# Substitutions in a minibinder against alkyl hydroperoxide reductase

The target is alkyl hydroperoxide reductase.

Target sequence: MANLKIGDRVIPFTLPGVDDKNHSLSDYVDAQALAVIFSCNHCPYVRAWEDRMVQIQADYADRGVQFLVINSNDVNRYPDDSFPKMKVRAEEKNFNFPYLFDESQEIPRLYGAERTPEVFLFDSSGVLQYHGAIDDHYDNPSEVKVLYLRDALDAVLAGETPLVQETTPVGCTIKWK

Starting binder: DEEIYDFLNEEELSLFNELEDYMEMLEEELKNNGDDPNGPSEVSREAIIKRIEEIFERLMKKIIERLFSQ

Structure prediction before any mutation:
Amino acid sequence: MANLKIGDRVIPFTLPGVDDKNHSLSDYVDAQALAVIFSCNHCPYVRAWEDRMVQIQADYADRGVQFLVINSNDVNRYPDDSFPKMKVRAEEKNFNFPYLFDESQEIPRLYGAERTPEVFLFDSSGVLQYHGAIDDHYDNPSEVKVLYLRDALDAVLAGETPLVQETTPVGCTIKWK
Amino acid sequence: DEEIYDFLNEEELSLFNELEDYMEMLEEELKNNGDDPNGPSEVSREAIIKRIEEIFERLMKKIIERLFSQ
Repeated sequence: MANLKIGDRVIPFTLPGVDDKNHSLSDYVDAQALAVIFSCNHCPYVRAWEDRMVQIQADYADRGVQFLVINSNDVNRYPDDSFPKMKVRAEEKNFNFPYLFDESQEIPRLYGAERTPEVFLFDSSGVLQYHGAIDDHYDNPSEVKVLYLRDALDAVLAGETPLVQETTPVGCTIKWK
Repeated sequence: DEEIYDFLNEEELSLFNELEDYMEMLEEELKNNGDDPNGPSEVSREAIIKRIEEIFERLMKKIIERLFSQ
């Protein structure tokens, strides 16, 4: 299984979202930047970063940034990640991005994703410009020193290459079937 | 593995899965060394351990209540 590398093209998908609509990557071809983020409901790393995911989407939406957040976990072993519970979580946390369910687990295999949360940021041409964590400190926002995703977004929106294009994702392992 | 999955009801399985995740978090924190006086690792480890203890107590309480009520 080949991992996406900086410079690779986004891999298309169509997945059901908590809004009961299918979301295709082609629905977002006009985005100035597209962040595909692997996530889930139950992971404490995800829970620690969720408010920041919502805030970053809000801060960048008017400049054409779109998050697409994907849960690929095995819902039989992890029923808290089930599609009905994804809907509850999205409502409780006021998610302002599509929250999509990948039952087949095909998408993280194609992307080479291993963790939640794990970020893949693409520019307006669909080229991977940043891969890694949201920032450098999951458990306390006040102790963040480097805003990895925000810095990468700012560079991409300016038509520049991010200074830091890769970091190591910190998170739970994706729960494979 | 499959035996614990079959033994626990959904609420208990949720707590067990949460417990497993925090144990994984602790394992990762222990790999990063506890000797850095300026790092957050000591405080983070204590918080993780406390959370593990809380989840374990809740899980055991739920299991005991279910078995006792049988």

All structures here are predicted, and every outcome comes from comparing computed interfaces rather than from measurement.

## Candidate 1: L15I and D36G

The starting binder, the first parent, receives L15I in helix 2 and D36G in a loop. Neither original residue has a steady contact with the target. The candidate scores about level with the parent, which is kept. The new residues also find no lasting partner, probably explaining why so little changes.

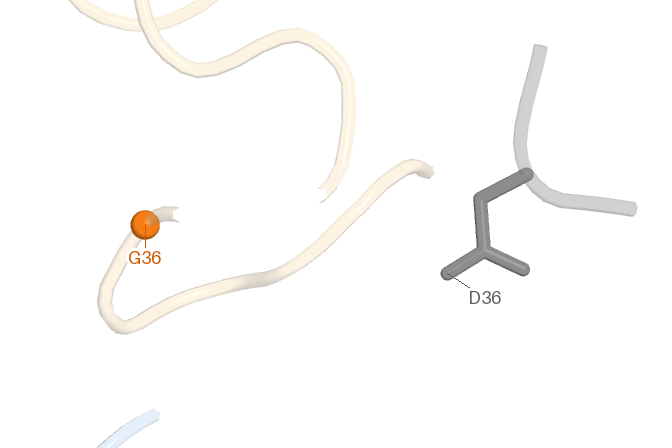
D36G, with the old binder laid onto the new pose and no target residue near enough to draw; close-ups show old side chains gray, new ones orange and target residues blue. These views use one predicted model apiece and draw its polar contacts as dashes; the text follows the consensus of the predictions, so the two can differ.

## Candidate 2: N17H and E29F

In helix 2, binder N17 hydrogen-bonds to the backbone of target R77 and rests against target Y78, while binder E29 grazes target Y138. With N17H and E29F, the modelled interaction gets weaker. No reliable pose emerges, and the effects of the two new rings cannot be separated.

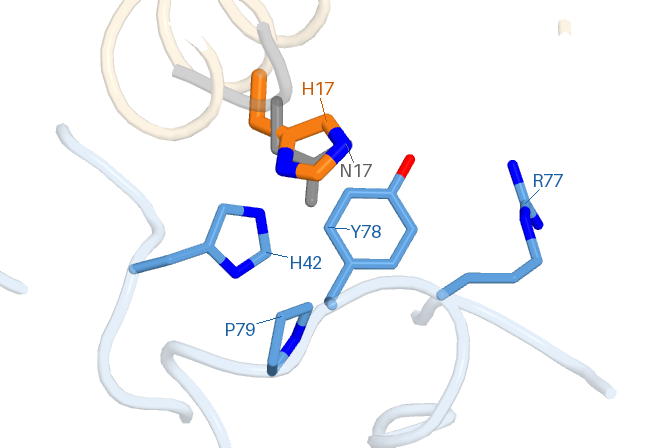
N17H beside target H42, R77, Y78 and P79.

## Candidate 3: N17E and P40R

N17E alters the same contact with target R77 and Y78, and P40R replaces a loop proline lying against target H137. This candidate scores below the parent. Its placement is uncertain, so the longer, charged glutamate, the loss of the rigid proline, or both could be responsible.

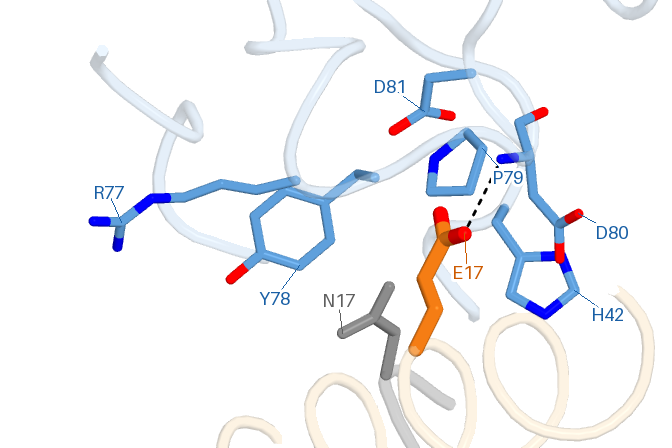
N17E with target H42 and R77 through D81.

## Candidate 4: N17M

N17M alone exchanges the amide beside target R77 and Y78 for a longer, nonpolar side chain. The result is expected to be a weaker binder. There is no dependable pose to inspect, but histidine, glutamate and methionine are all larger than asparagine, which suggests that space here is limited.

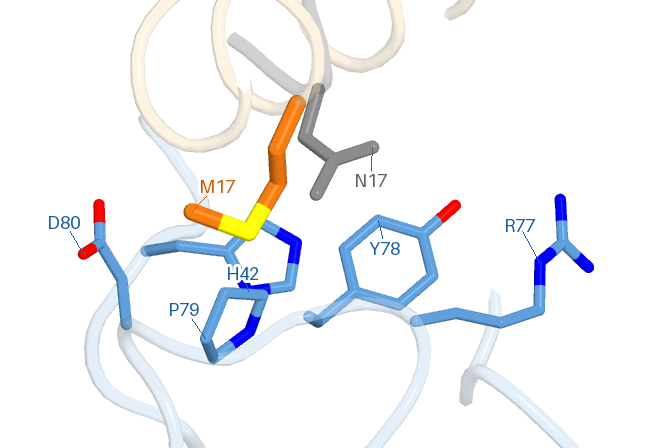
N17M with target H42 and R77 through D80.

## Candidate 5: E28F

Binder E28, in helix 2, only brushes target Y45 and R115. E28F leaves the modelled interaction essentially unchanged and is not carried forward. The phenylalanine settles against target V170, a reasonable hydrophobic pairing that brings no evident gain.

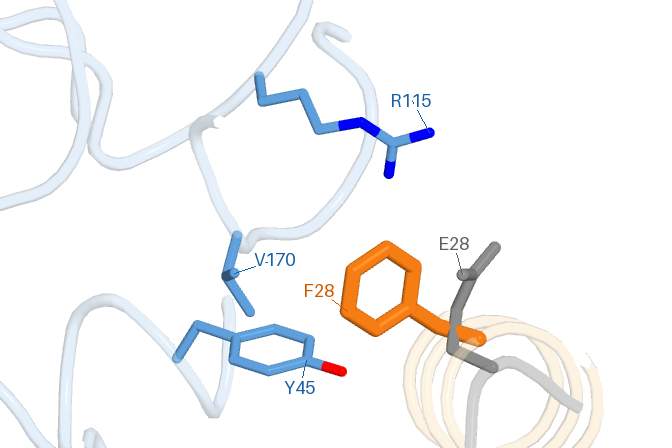
E28F among target Y45, R115 and V170.

## Candidate 6: E24R

E24R reverses the charge of a helix 2 residue that forms salt bridges with target R115 and K175. The candidate scores below the parent and cannot be placed with confidence. A likely reason is that a long cation now faces two positive target side chains.

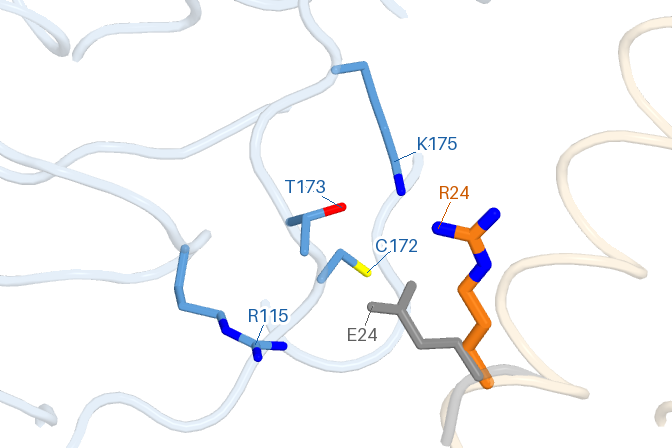
E24R with target R115, C172, T173 and K175.

## Candidate 7: E10W and N17Q

E10W replaces a helix 2 glutamate that touches target P79 and pairs with target K85. N17Q lengthens the amide next to target R77 and Y78. The modelled interaction gets much weaker, with no trustworthy pose. Crowding at position 17 would again fit, although the bulky tryptophan may contribute.

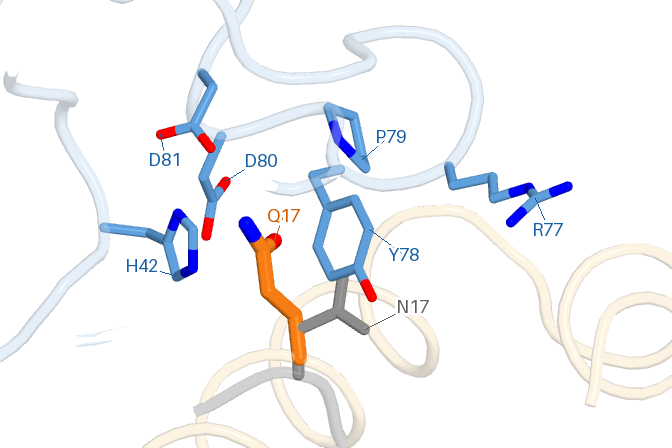
N17Q near target H42 and R77 through D81.

## Candidate 8: L13Q and E29Y

In helix 2, L13Q makes the leucine against target P79 polar, and E29Y replaces the glutamate that skims target Y138. A weaker binder is expected. The new contacts are unresolved; losing nonpolar packing on the proline is a plausible cause, but so is adding a ring at position 29.

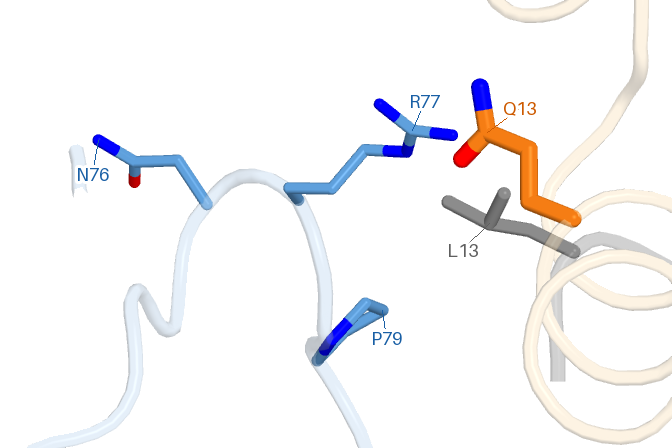
L13Q beside target N76, R77 and P79.

## Candidate 9: D21G and E28H

Binder D21, in helix 2, hydrogen-bonds to target H42, lies against P44 and C172, and forms a salt bridge with K175. Binder E28 scarcely reaches target Y45 and R115. With D21G and E28H, the candidate scores above the parent and takes its place.

G21 just grazes target P44 and C172, H28 meets target V170, and binder N38 gains contact with target K145. The salt bridges from binder E10 to target K85 and from binder E24 to target R115 disappear. Removing the aspartate may let the helix sit more comfortably, or spare the cost of burying a charge, but neither substitution is tested alone.

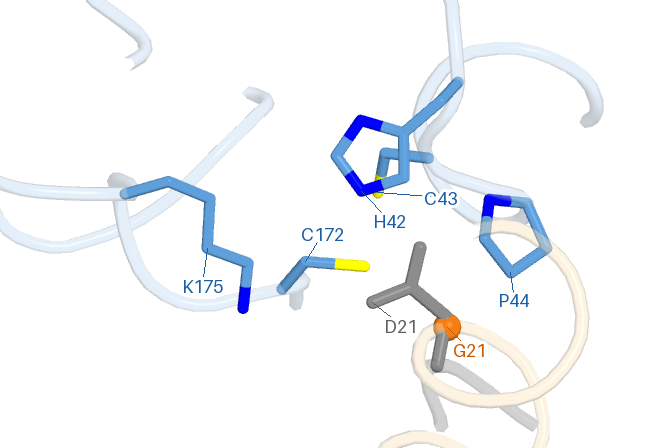
D21G with target H42, C43, P44, C172 and K175.

## Candidate 10: N38S

In the new parent, loop residue N38 hydrogen-bonds through its backbone to target H137, and both touches and hydrogen-bonds to target K145. N38S scores about the same and is set aside. The serine has no steady partner, and binder P40 loses contact with target Y138, so these loop contacts appear dispensable.

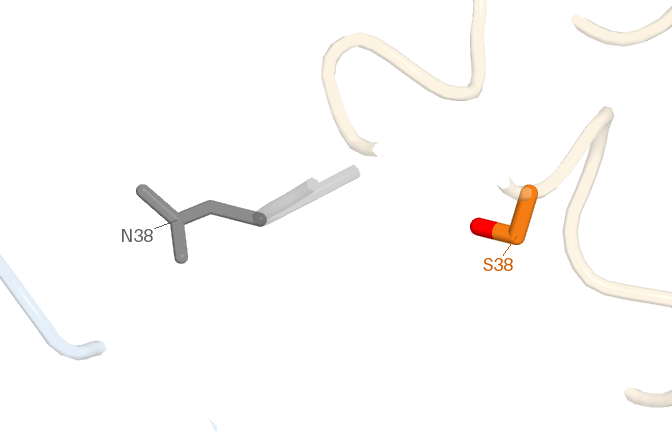
N38S, with the old binder laid onto the new pose and no target residue close enough to show.

## Candidate 11: E10F and E24W

E10F replaces the glutamate on target P79. E24W replaces one that lies against target C172, hydrogen-bonds to the backbone of T173 and pairs with K175. This candidate is expected to be a much weaker binder, and its pose is uncertain. Tryptophan cannot reproduce the carboxylate's polar contacts, a likely cost, though E10F may share the blame.

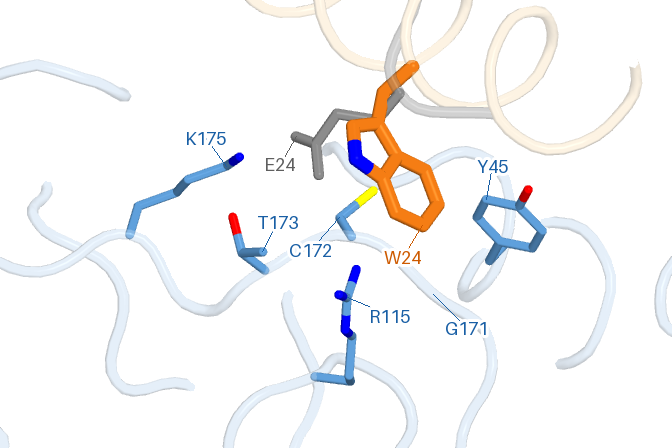
E24W among target Y45, R115, G171, C172, T173 and K175.

## Candidate 12: Y5H and L13Y

Binder Y5, in helix 1, leans on target R77 and hydrogen-bonds to it, while binder L13 covers target P79. Together, Y5H and L13Y score far below the parent. No reliable pose results. Shrinking one side chain and enlarging the other may spoil the fit around this target loop.

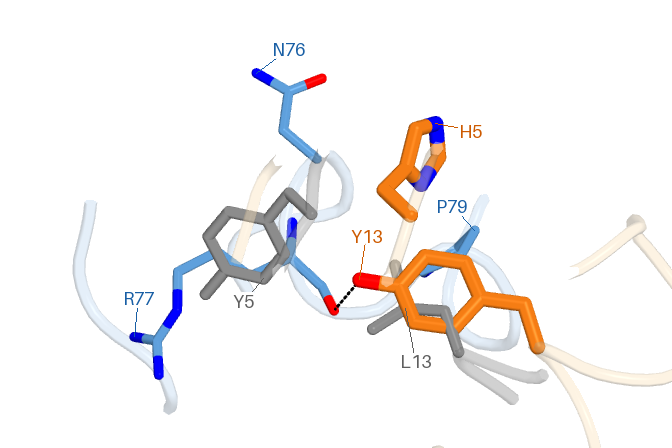
L13Y and Y5H with target N76, R77 and P79.

## Candidate 13: Y5S and E24R

Y5S removes the ring on target R77, and E24R replaces the glutamate that engages target C172, T173 and K175. The modelled interaction becomes far weaker, leaving the binder without a convincing placement. E24R was already unfavorable alone in the earlier parent, and losing the tyrosine may add to the damage.

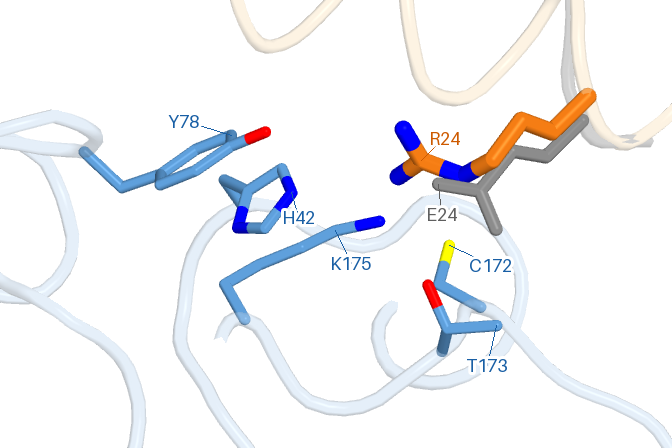
E24R, laid onto the earlier design's pose, with target H42, Y78, C172, T173 and K175.

## Candidate 14: N17G

N17G removes the side chain that hydrogen-bonds to the backbone of target R77 and rests on Y78. The candidate scores far above the parent and becomes the new parent.

G17 makes only glancing contact with target H42 and Y78, and binder E20 now lies against Y78. Binder N38 loses its backbone hydrogen bond to target H137 and its packing against target K145. Since every candidate with a larger residue at position 17 fared worse, room for the helix seems to matter more than the asparagine's hydrogen bond.

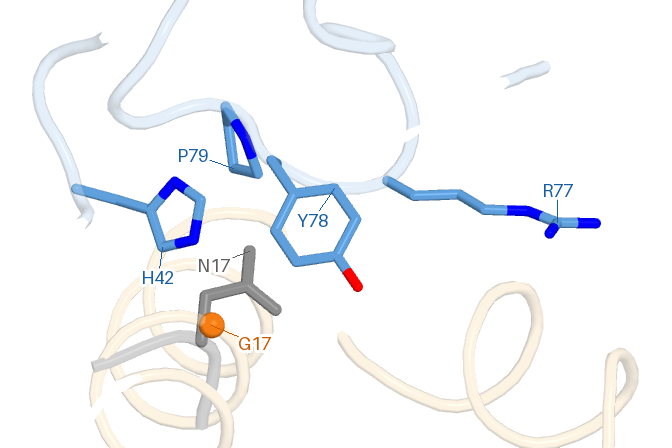
N17G beside target H42, R77, Y78 and P79.

## Candidate 15: E24D and N38H

E24D shortens the acid that touches target C172, hydrogen-bonds to T173 and pairs with K175. N38H changes a loop residue now resting on target D136. The modelled interaction gets weaker.

D24 loses the hydrogen bonds and salt bridge, merely brushing target Y45, R115, G171 and C172. H38 contacts target D136 and V170, with a hydrogen bond between its backbone and that of D136. Aspartate probably lacks the necessary reach, although the pair leaves this unproven.

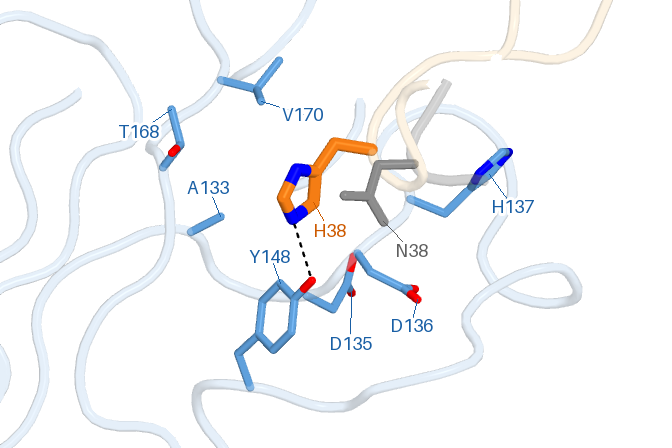
N38H with target residues including D135, D136, H137 and V170.

## Candidate 16: N38S and G39E

Binder N38 touches target D136, and its loop neighbor G39 skims target H137. After N38S and G39E, predicted binding is about the same, so the parent stays. Neither new residue holds a steady contact, again suggesting that this loop contributes little.

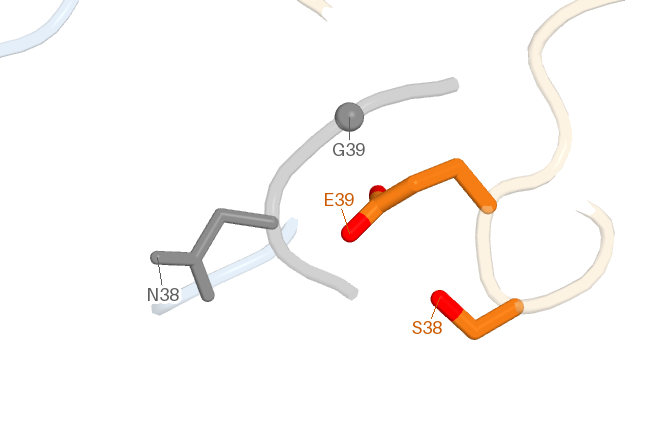
N38S and G39E, with the old binder laid onto the new pose and no target residue within drawing range.

## Candidate 17: S14I and V43R

S14I replaces a helix 2 serine hydrogen-bonded to target D80, and V43R changes a helix 3 residue with no steady target contact. The candidate is expected to be a stronger binder, and both substitutions are kept. I14 nestles against target P79 and D80, whereas R43 finds no lasting partner. Added packing is the likelier explanation, but an indirect effect of the arginine cannot be excluded.

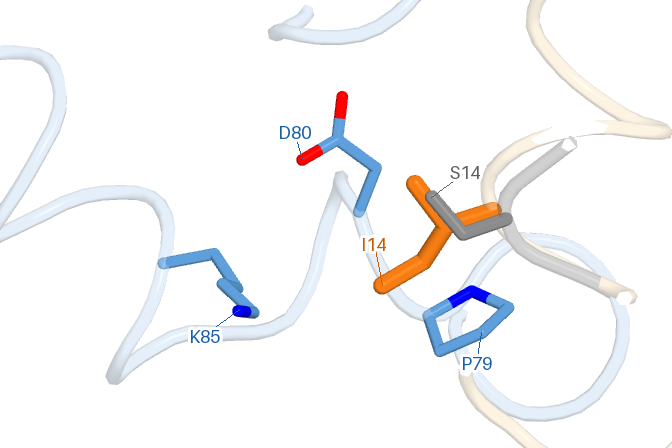
S14I with target P79, D80 and K85.

## What the target wants from a binder

Candidate 17 is the best design overall. It carries S14I, N17G, D21G, E28H and V43R, scores far above the starting binder, and has a confidently predicted interface.

Final binder: DEEIYDFLNEEELILFGELEGYMEMLEHELKNNGDDPNGPSERSREAIIKRIEEIFERLMKKIIERLFSQ

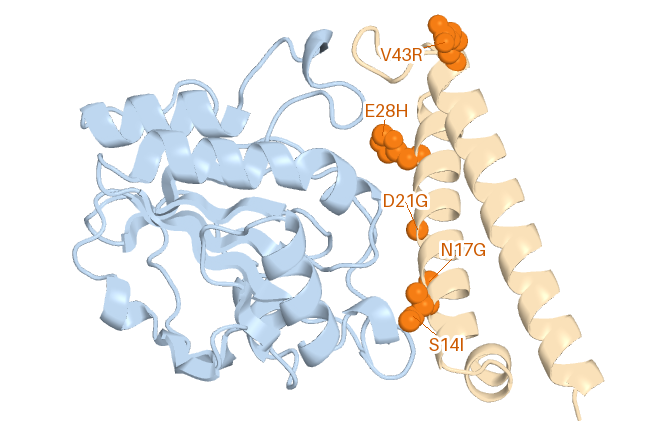
The final complex, with the target pale blue, the binder pale orange and side chains that differ from the start as orange spheres.

The predictions favor an interface carried by binder helix 2, with glycine at position 17 and probably at 21, facing target H42, P44, Y78 and C172. Nonpolar L13 and I14 join E10 around target P79, while binder Y5 and E20 engage target R77 and Y78. Position 24 appears to need both the charge and the length of glutamate to reach target T173 and K175. A ring at position 28 is tolerated against target V170.

Other modelled contacts are not tested by substitution. Binder Y22 and M25 cover target P44, with M25 also reaching Y45 and Y138. Binder E2 and E18 pair with target R77 and R47, respectively, and binder S44 hydrogen-bonds to target D139.

The predictions argue against enlarging position 17 or reversing the charge at 24. Less certainly, because the substitutions come in pairs, they disfavor replacing Y5 or L13, putting aspartate or tryptophan at 24, and placing aromatic rings at 10 or 29. The loop substitutions at 38 and 39 offer no predicted gain.